Shaping a nanobody against a FadR family regulator

A methionine near the end of a helix sits at the heart of this site on the target, a FadR family transcriptional regulator from Eubacteriales. The starting nanobody gathers framework and loop residues around it. Every effect on binding described here, like every structure, is computed rather than measured.

Target sequence: MEKRLSERIATEILEMITLKHQFSPGDKLPNENDFCMALGVSRTTLRAAIQSLVDQNILEVKRGLGTFVSEQMGNRTLNLLTGISYSEMRIKDLYEVRLIIEPYSAYYAVQRASNEEIQKIKEYERIIEEKLELGEDCVEVNRLFHNAIAAATHNALISNLISTISGEIVGKFQDFGVEQKVHKHTVSDHRMLMEYFQDGDADGARMAMQLHILHSINDYGKIDE

Starting nanobody: DVQLVESGGGSVQAGGSLRLSCAASGKISSISSLGWFRQAPGKEREGVAAGRLGKDRTYYADSVKGRFTVSLDNAENTVYLQMNSLKPEDTALYYCAAPELVIGSYGGTEVKYYWGQGTQVTVSS

Predicted structure:
Amino acid sequence: MEKRLSERIATEILEMITLKHQFSPGDKLPNENDFCMALGVSRTTLRAAIQSLVDQNILEVKRGLGTFVSEQMGNRTLNLLTGISYSEMRIKDLYEVRLIIEPYSAYYAVQRASNEEIQKIKEYERIIEEKLELGEDCVEVNRLFHNAIAAATHNALISNLISTISGEIVGKFQDFGVEQKVHKHTVSDHRMLMEYFQDGDADGARMAMQLHILHSINDYGKIDE
Amino acid sequence: DVQLVESGGGSVQAGGSLRLSCAASGKISSISSLGWFRQAPGKEREGVAAGRLGKDRTYYADSVKGRFTVSLDNAENTVYLQMNSLKPEDTALYYCAAPELVIGSYGGTEVKYYWGQGTQVTVSS
């Protein structure tokens, strides 16, 4: 069946939130007239698209204030893009996608990263090491580390996909009460990866990242089983 | 950093037709649509019609539906407004407009417009 125009517009708005990062949770949408002009659609079509997203709890109407991106949007992004519910996503499947994508993300990041981006990635690596030394959970800073590498590819599709998948993994860690405190290989993996970044060795970075993701699968890939 | 150049305005008797054109140049990748606003004396500027760049999608204000047709030449980045069955109420300064979605000062996305110089349309009874 062909999608109705309002469904296509709803998808386009959702992409502005999830893929283009033009809206973040809590942001206000443009007024109706401006949005119609920008999207090239009738008010009726726009209202139907917005209502569809409100019904899905992606958008929220605040009476007298306007329409806003739901604060809870972060937990639902991958479900809405794939048609796969959060409860159907297994952590091992999320890690498999990481294994496919992140090694070549590191490859391109080495080729494209600015010195400032490399220094940001190194700072997250240092923070991860400090947390692991103190026995502290490093889940969030580990996510920032991998997201910074993805951003350094200067490919927004890679960056957004990796950010979305890592967010789902963090959600799974929270649901199962798991902390990321295991560091059998993490420090050595990260140090090896950073050496390849410093040397400009894209193939080395790809292989180091692949090995790191395999180690992470061994440590965390079955926590929901 | 988008420039818009309008042409085609003028005077016409009620029931007549006019065709406006607007050529866009500069950073076209930053804008989503090309369209038209109008402002009659003593009234607020109002959106008239728009076409989504690269798509077969249009918006029309209720006051002009069925009488005005917007079309795009995507190869030339030019928007046209065919105005038929003109009424004295259509008399206004017509502006070409190009919306850009930008991050606002308060963290939300806003629509910023690039404007043409305006072209006068006068419909006499």

Numbering runs sequentially along each chain and follows no antibody scheme. All substitutions are in the binder.

1. The first variant combines I103->E and V111->R in CDR3, where I103 touches target Q22 and V111 lies against target P30 and D34. What the pair does to predicted binding is weaken it greatly. No reliable pose emerges, so the new contacts are unknown, but charges may be hard to accommodate where nonpolar side chains fit. The starting design remains the running best.

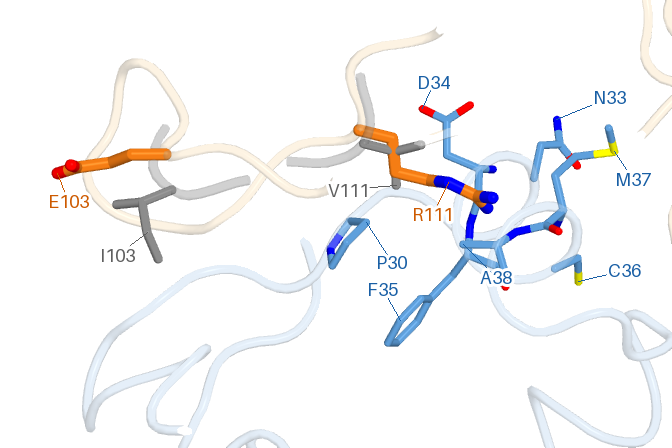
V111->R and I103->E are laid onto the earlier pose, with old side chains gray, new ones orange and target residues, including P30 and D34, blue. Only one of the repeated predictions is pictured each time, with dashes for its possible hydrogen bonds; the discussion ignores those that don't recur across predictions.

2. Next come R52->I in CDR2 and Y113->V in CDR3. R52 forms a salt bridge with target E12 and leans on target L39, while Y113 hydrogen-bonds to target D34. With these substitutions, predicted affinity falls sharply, and both are dropped. The binder cannot be placed with confidence, perhaps because neither new side chain can partner an acidic group.

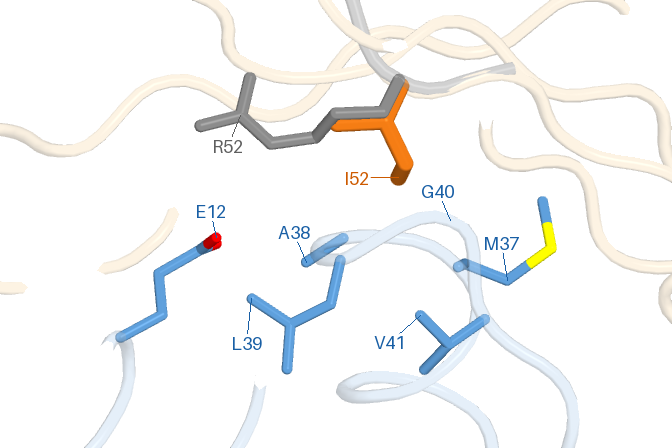
R52->I is laid onto the earlier pose near target E12 and L39.

3. R52->F and Y113->W put large aromatic rings at the same positions, replacing those partners of target E12 and D34. Once this variant is considered, binding is expected to decrease steeply relative to the running best, which stays unchanged. Again there is no dependable pose. Bulk apparently cannot stand in for the original polar contacts.

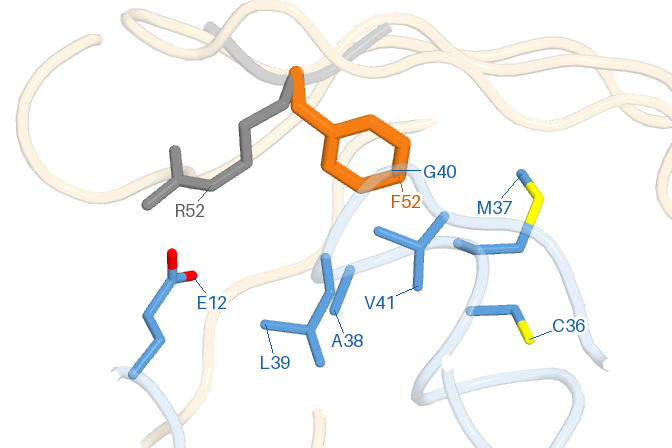
R52->F is laid onto the earlier pose beside target E12, L39 and G40.

4. R52->I, at the contact with target E12 and L39, now accompanies L101->F in CDR3, where the leucine touches target M16. The result is a looser predicted binder than the running best, and it is set aside. F101 reaches target M16, F35 and A38, I52 rests on target L39 and G40, and binder K55 takes up E12. However, binder S33 and T58 lose hydrogen bonds to the target backbone at A38 and G40, which may outweigh the added packing.

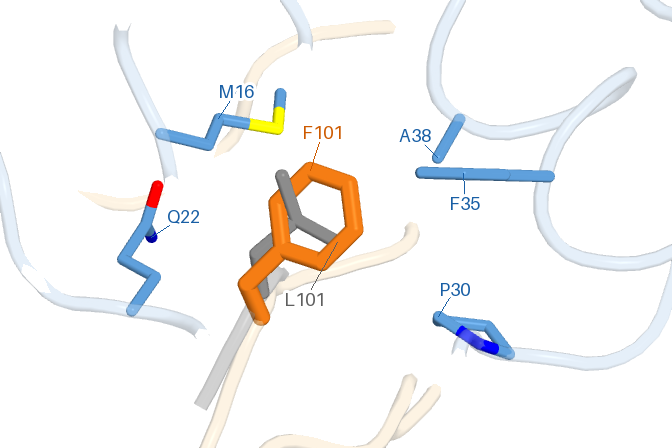
L101->F is shown in the new pose with target M16, F35 and A38.

5. This variant carries R57->Y in CDR2 and P99->I in CDR3. R57 lies across target L5, I9 and V41, pairs with E12 and bonds to the L39 backbone; P99 touches target A38. Basically, the pair pushes predicted binding upward, and it becomes the running best. Y57 keeps the nonpolar contacts, adds target G40 and hydrogen-bonds to E12, while I99 reaches target M37 as well as A38. Binder K55 now pairs with E12, and binder R52 bonds to the L39 backbone. Plausibly the ring suits the nonpolar patch while its neighbors inherit the arginine's polar roles, though either substitution could supply the gain.

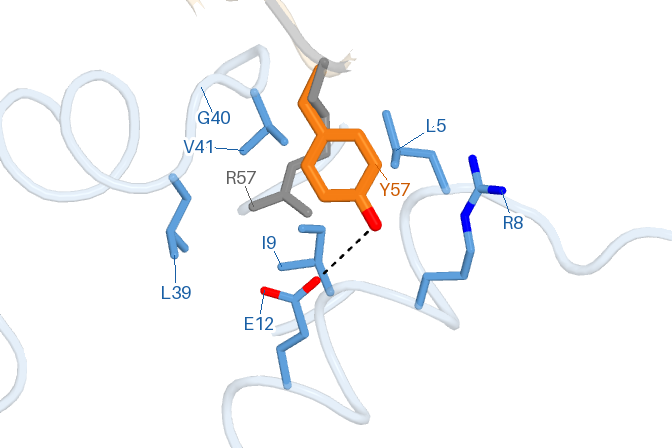
R57->Y is shown in the new pose with target L5, I9, E12 and V41.

6. S33->L alters a CDR1 serine that hydrogen-bonds to the target backbone at M37 and A38, and V111->L enlarges a valine resting on target P30, D34 and A38. What this does to modelled binding is weaken it severely, so neither is kept. No trustworthy pose results. Leucine lacks serine's hydroxyl, and either position may be short of room.

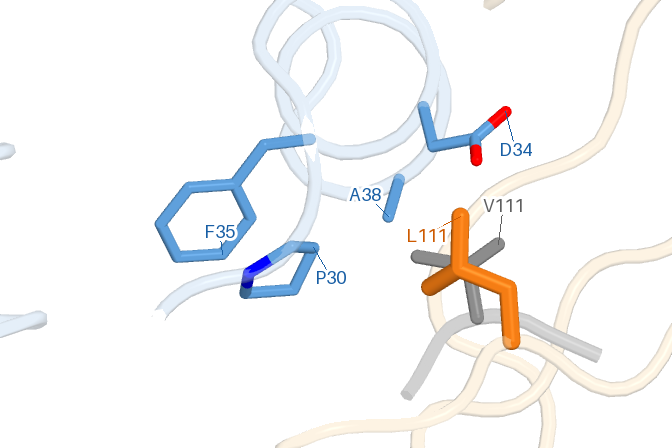
V111->L is laid onto the earlier pose by target P30, D34 and A38.

7. Here R52->I is paired with G108->N in CDR3. R52 engages target E12 and L39, and the G108 backbone hydrogen-bonds to target D27. With these substitutions, computed affinity falls a long way, and the running best stands. The pose is too uncertain to read, but losing the arginine is again a reasonable suspect.

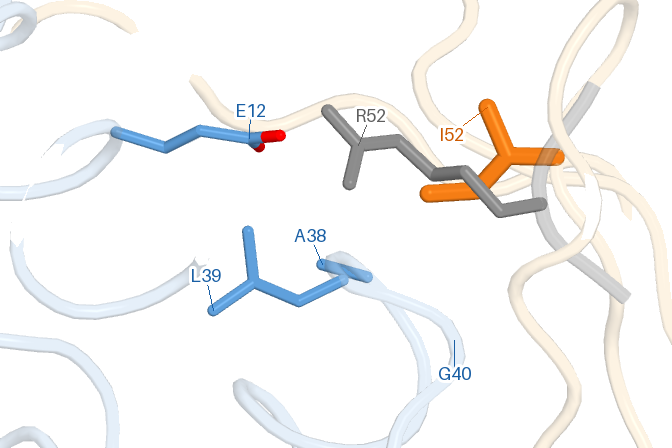
R52->I is shown with target E12, A38, L39 and G40.

8. R52->L replaces that same arginine, while L101->F replaces a leucine now touching target F35 and A38. Once this variant is considered, binding is expected to decrease greatly, and it is discarded. F101 adds target M16, but L52 merely touches target L39, without the salt bridge or backbone bond. Binder Y57 and G108 also lose their hydrogen bonds to target E12 and D27. Extra nonpolar contact seems a poor exchange for this polar network.

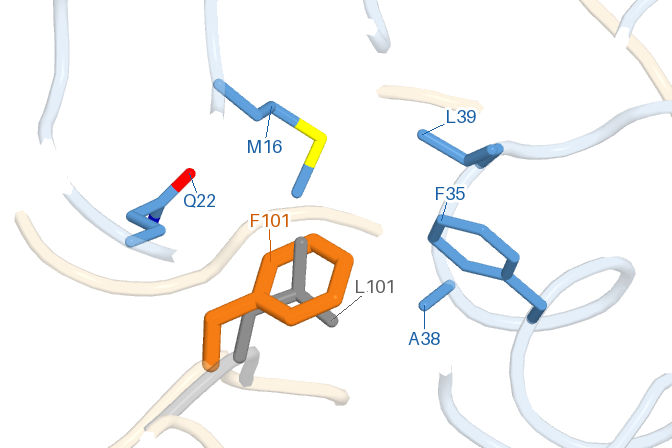
L101->F is shown in the new pose among target M16, F35, A38 and L39.

9. I99->E and S105->A both lie in CDR3, where I99 meets target M37 and A38 and S105 has no lasting partner. The resulting binder is predicted to be looser than the running best, and is not carried forward. E99 touches the same residues, and A105 remains free. A likely cost is holding a charge against nonpolar side chains, partly shielded from water.

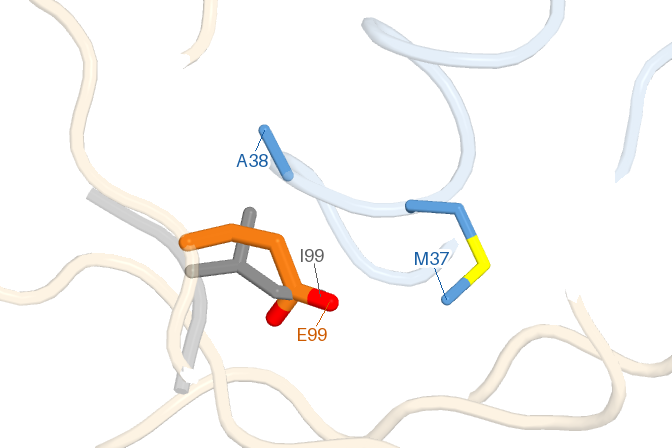
I99->E is shown against target M37 and A38.

10. I99->V trims the side chain on target M37 and A38, and G108->L replaces the glycine whose backbone bonds to target D27. Basically, these substitutions push modelled binding upward, giving a new running best. V99 retains only A38, L108 trades the hydrogen bond for packing against D27, and binder V111 leaves target A38. Elsewhere, binder D56 gains a salt bridge to target R8. The new packing and ion pair may explain the gain, but neither substitution can be credited alone.

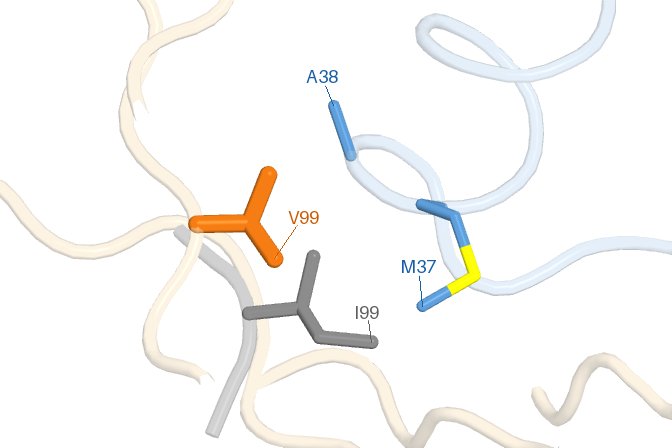
I99->V is shown beside target M37 and A38.

11. Y57->R restores the original arginine where tyrosine covers target L5, I9 and V41 and bonds to E12. Alongside it, Y106->R changes a CDR3 residue that only grazes target K131. What they do to predicted binding is weaken it greatly, so both tyrosines stay. R57 pairs with target E12 and takes the L39 backbone bond from binder R52, but leaves target L5; R106 finds no stable partner. The salt bridge to target R8 and the packing on target D27 also vanish. This fits a preference for tyrosine at binder position 57, although Y106->R may contribute.

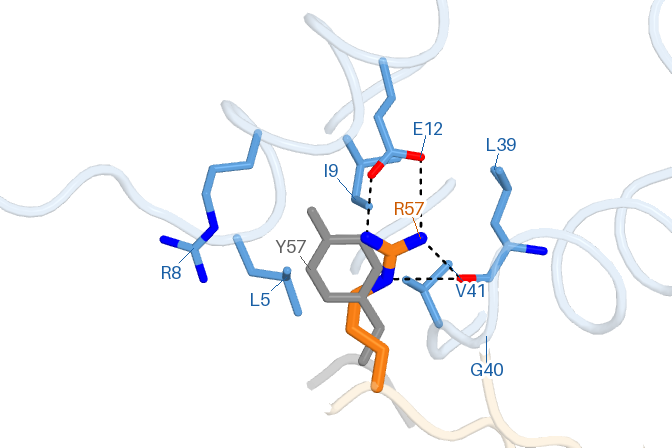
Y57->R is shown with target L5, I9, E12 and L39.

12. A50->Y changes a CDR2 alanine against target M37, and V111->R changes the valine on target P30 and D34. With this pair, predicted affinity falls steeply, and the running best is retained. No convincing pose is found. Both replacements are much larger, so crowding is a plausible cause.

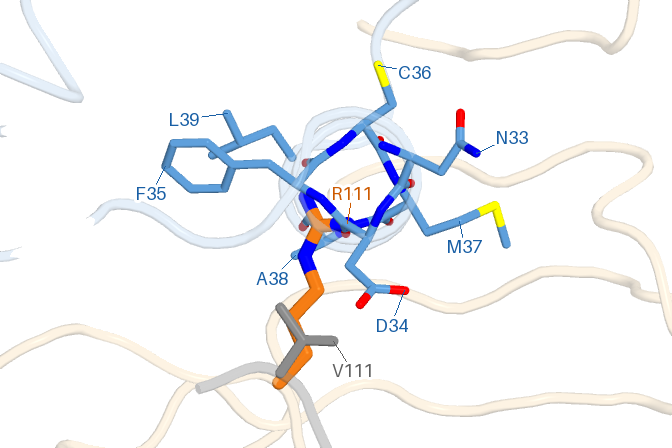
V111->R is laid onto the earlier pose near target D34, F35 and A38.

13. S32->D replaces a CDR1 serine bonded to the target A38 backbone, and L101->F replaces a leucine that now touches only A38. Once this variant is considered, binding is expected to stay about level with the running best, which keeps its place. F101 spreads over target M16, F35, A38 and L39. D32 only brushes A38, though binder S33 gains a bond to that backbone, and the salt bridge to target R8 is lost. Gains and losses may cancel. Since phenylalanine is tolerated here, losing R52 is the likelier problem in variants 4 and 8.

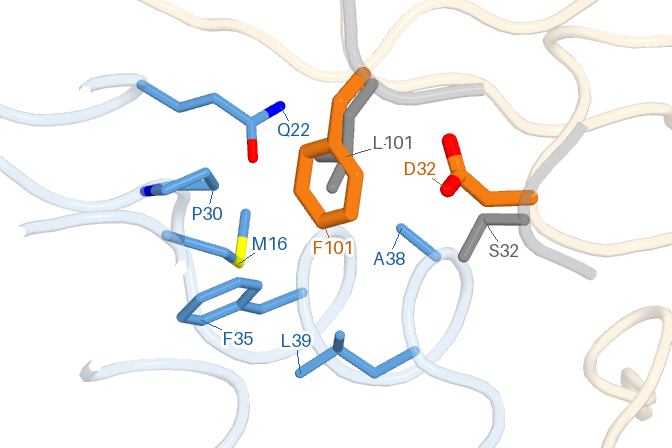
L101->F and S32->D are shown with target M16, F35, A38 and L39.

14. S29->E changes a CDR1 serine that skims target E116, and Y59->F removes the hydroxyl from a CDR2 ring lying on target C36, M37, G40 and V41. The result is a far looser predicted binder, and it is not adopted. F59 keeps those neighbors, E29 has no persistent contact, and CDR3 contacts shift, with binder L108 leaving target D27. The contacts do not explain so large a loss.

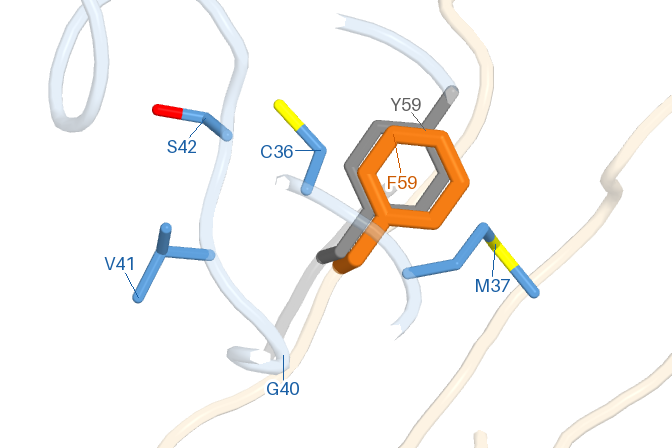
Y59->F is shown with target C36, M37, G40 and V41.

The best design overall is variant 10, which differs from the start by R57->Y, P99->V and G108->L. Its predicted binding is far better than that of the start, and its interface is modelled with moderate confidence.

Final nanobody: DVQLVESGGGSVQAGGSLRLSCAASGKISSISSLGWFRQAPGKEREGVAAGRLGKDYTYYADSVKGRFTVSLDNAENTVYLQMNSLKPEDTALYYCAAVELVIGSYGLTEVKYYWGQGTQVTVSS

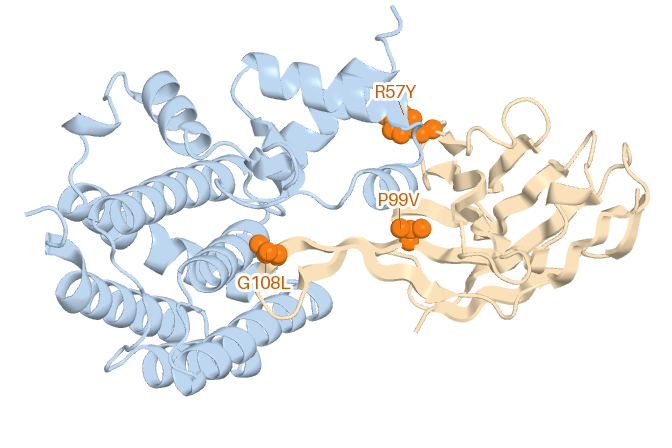
The final complex is shown with the target pale blue, the binder pale orange and the side chains that differ from the start as orange spheres.

The predictions favor a binder that wraps the target from D34 to V41. Binder F37, A50 and Y59 surround target M37, while binder S32, S33 and T58 hydrogen-bond to the nearby target backbone. On the binder, they favor arginine at 52 for target E12 and L39, tyrosine at 57 for the target's L5, I9 and V41 patch, and a modest aliphatic side chain at 99 for target A38. Binder L108 against target D27, with a compact V111 and a hydrogen-bonding Y113 at target D34, extends the interface.

The clearest thing to avoid is a nonpolar replacement for binder R52. Variants with charge at binder position 99 or 111, extra bulk at 33, 50 or 111, or S29->E together with Y59->F are also predicted to bind less well. Because the substitutions all come in pairs, each single-position preference remains an inference.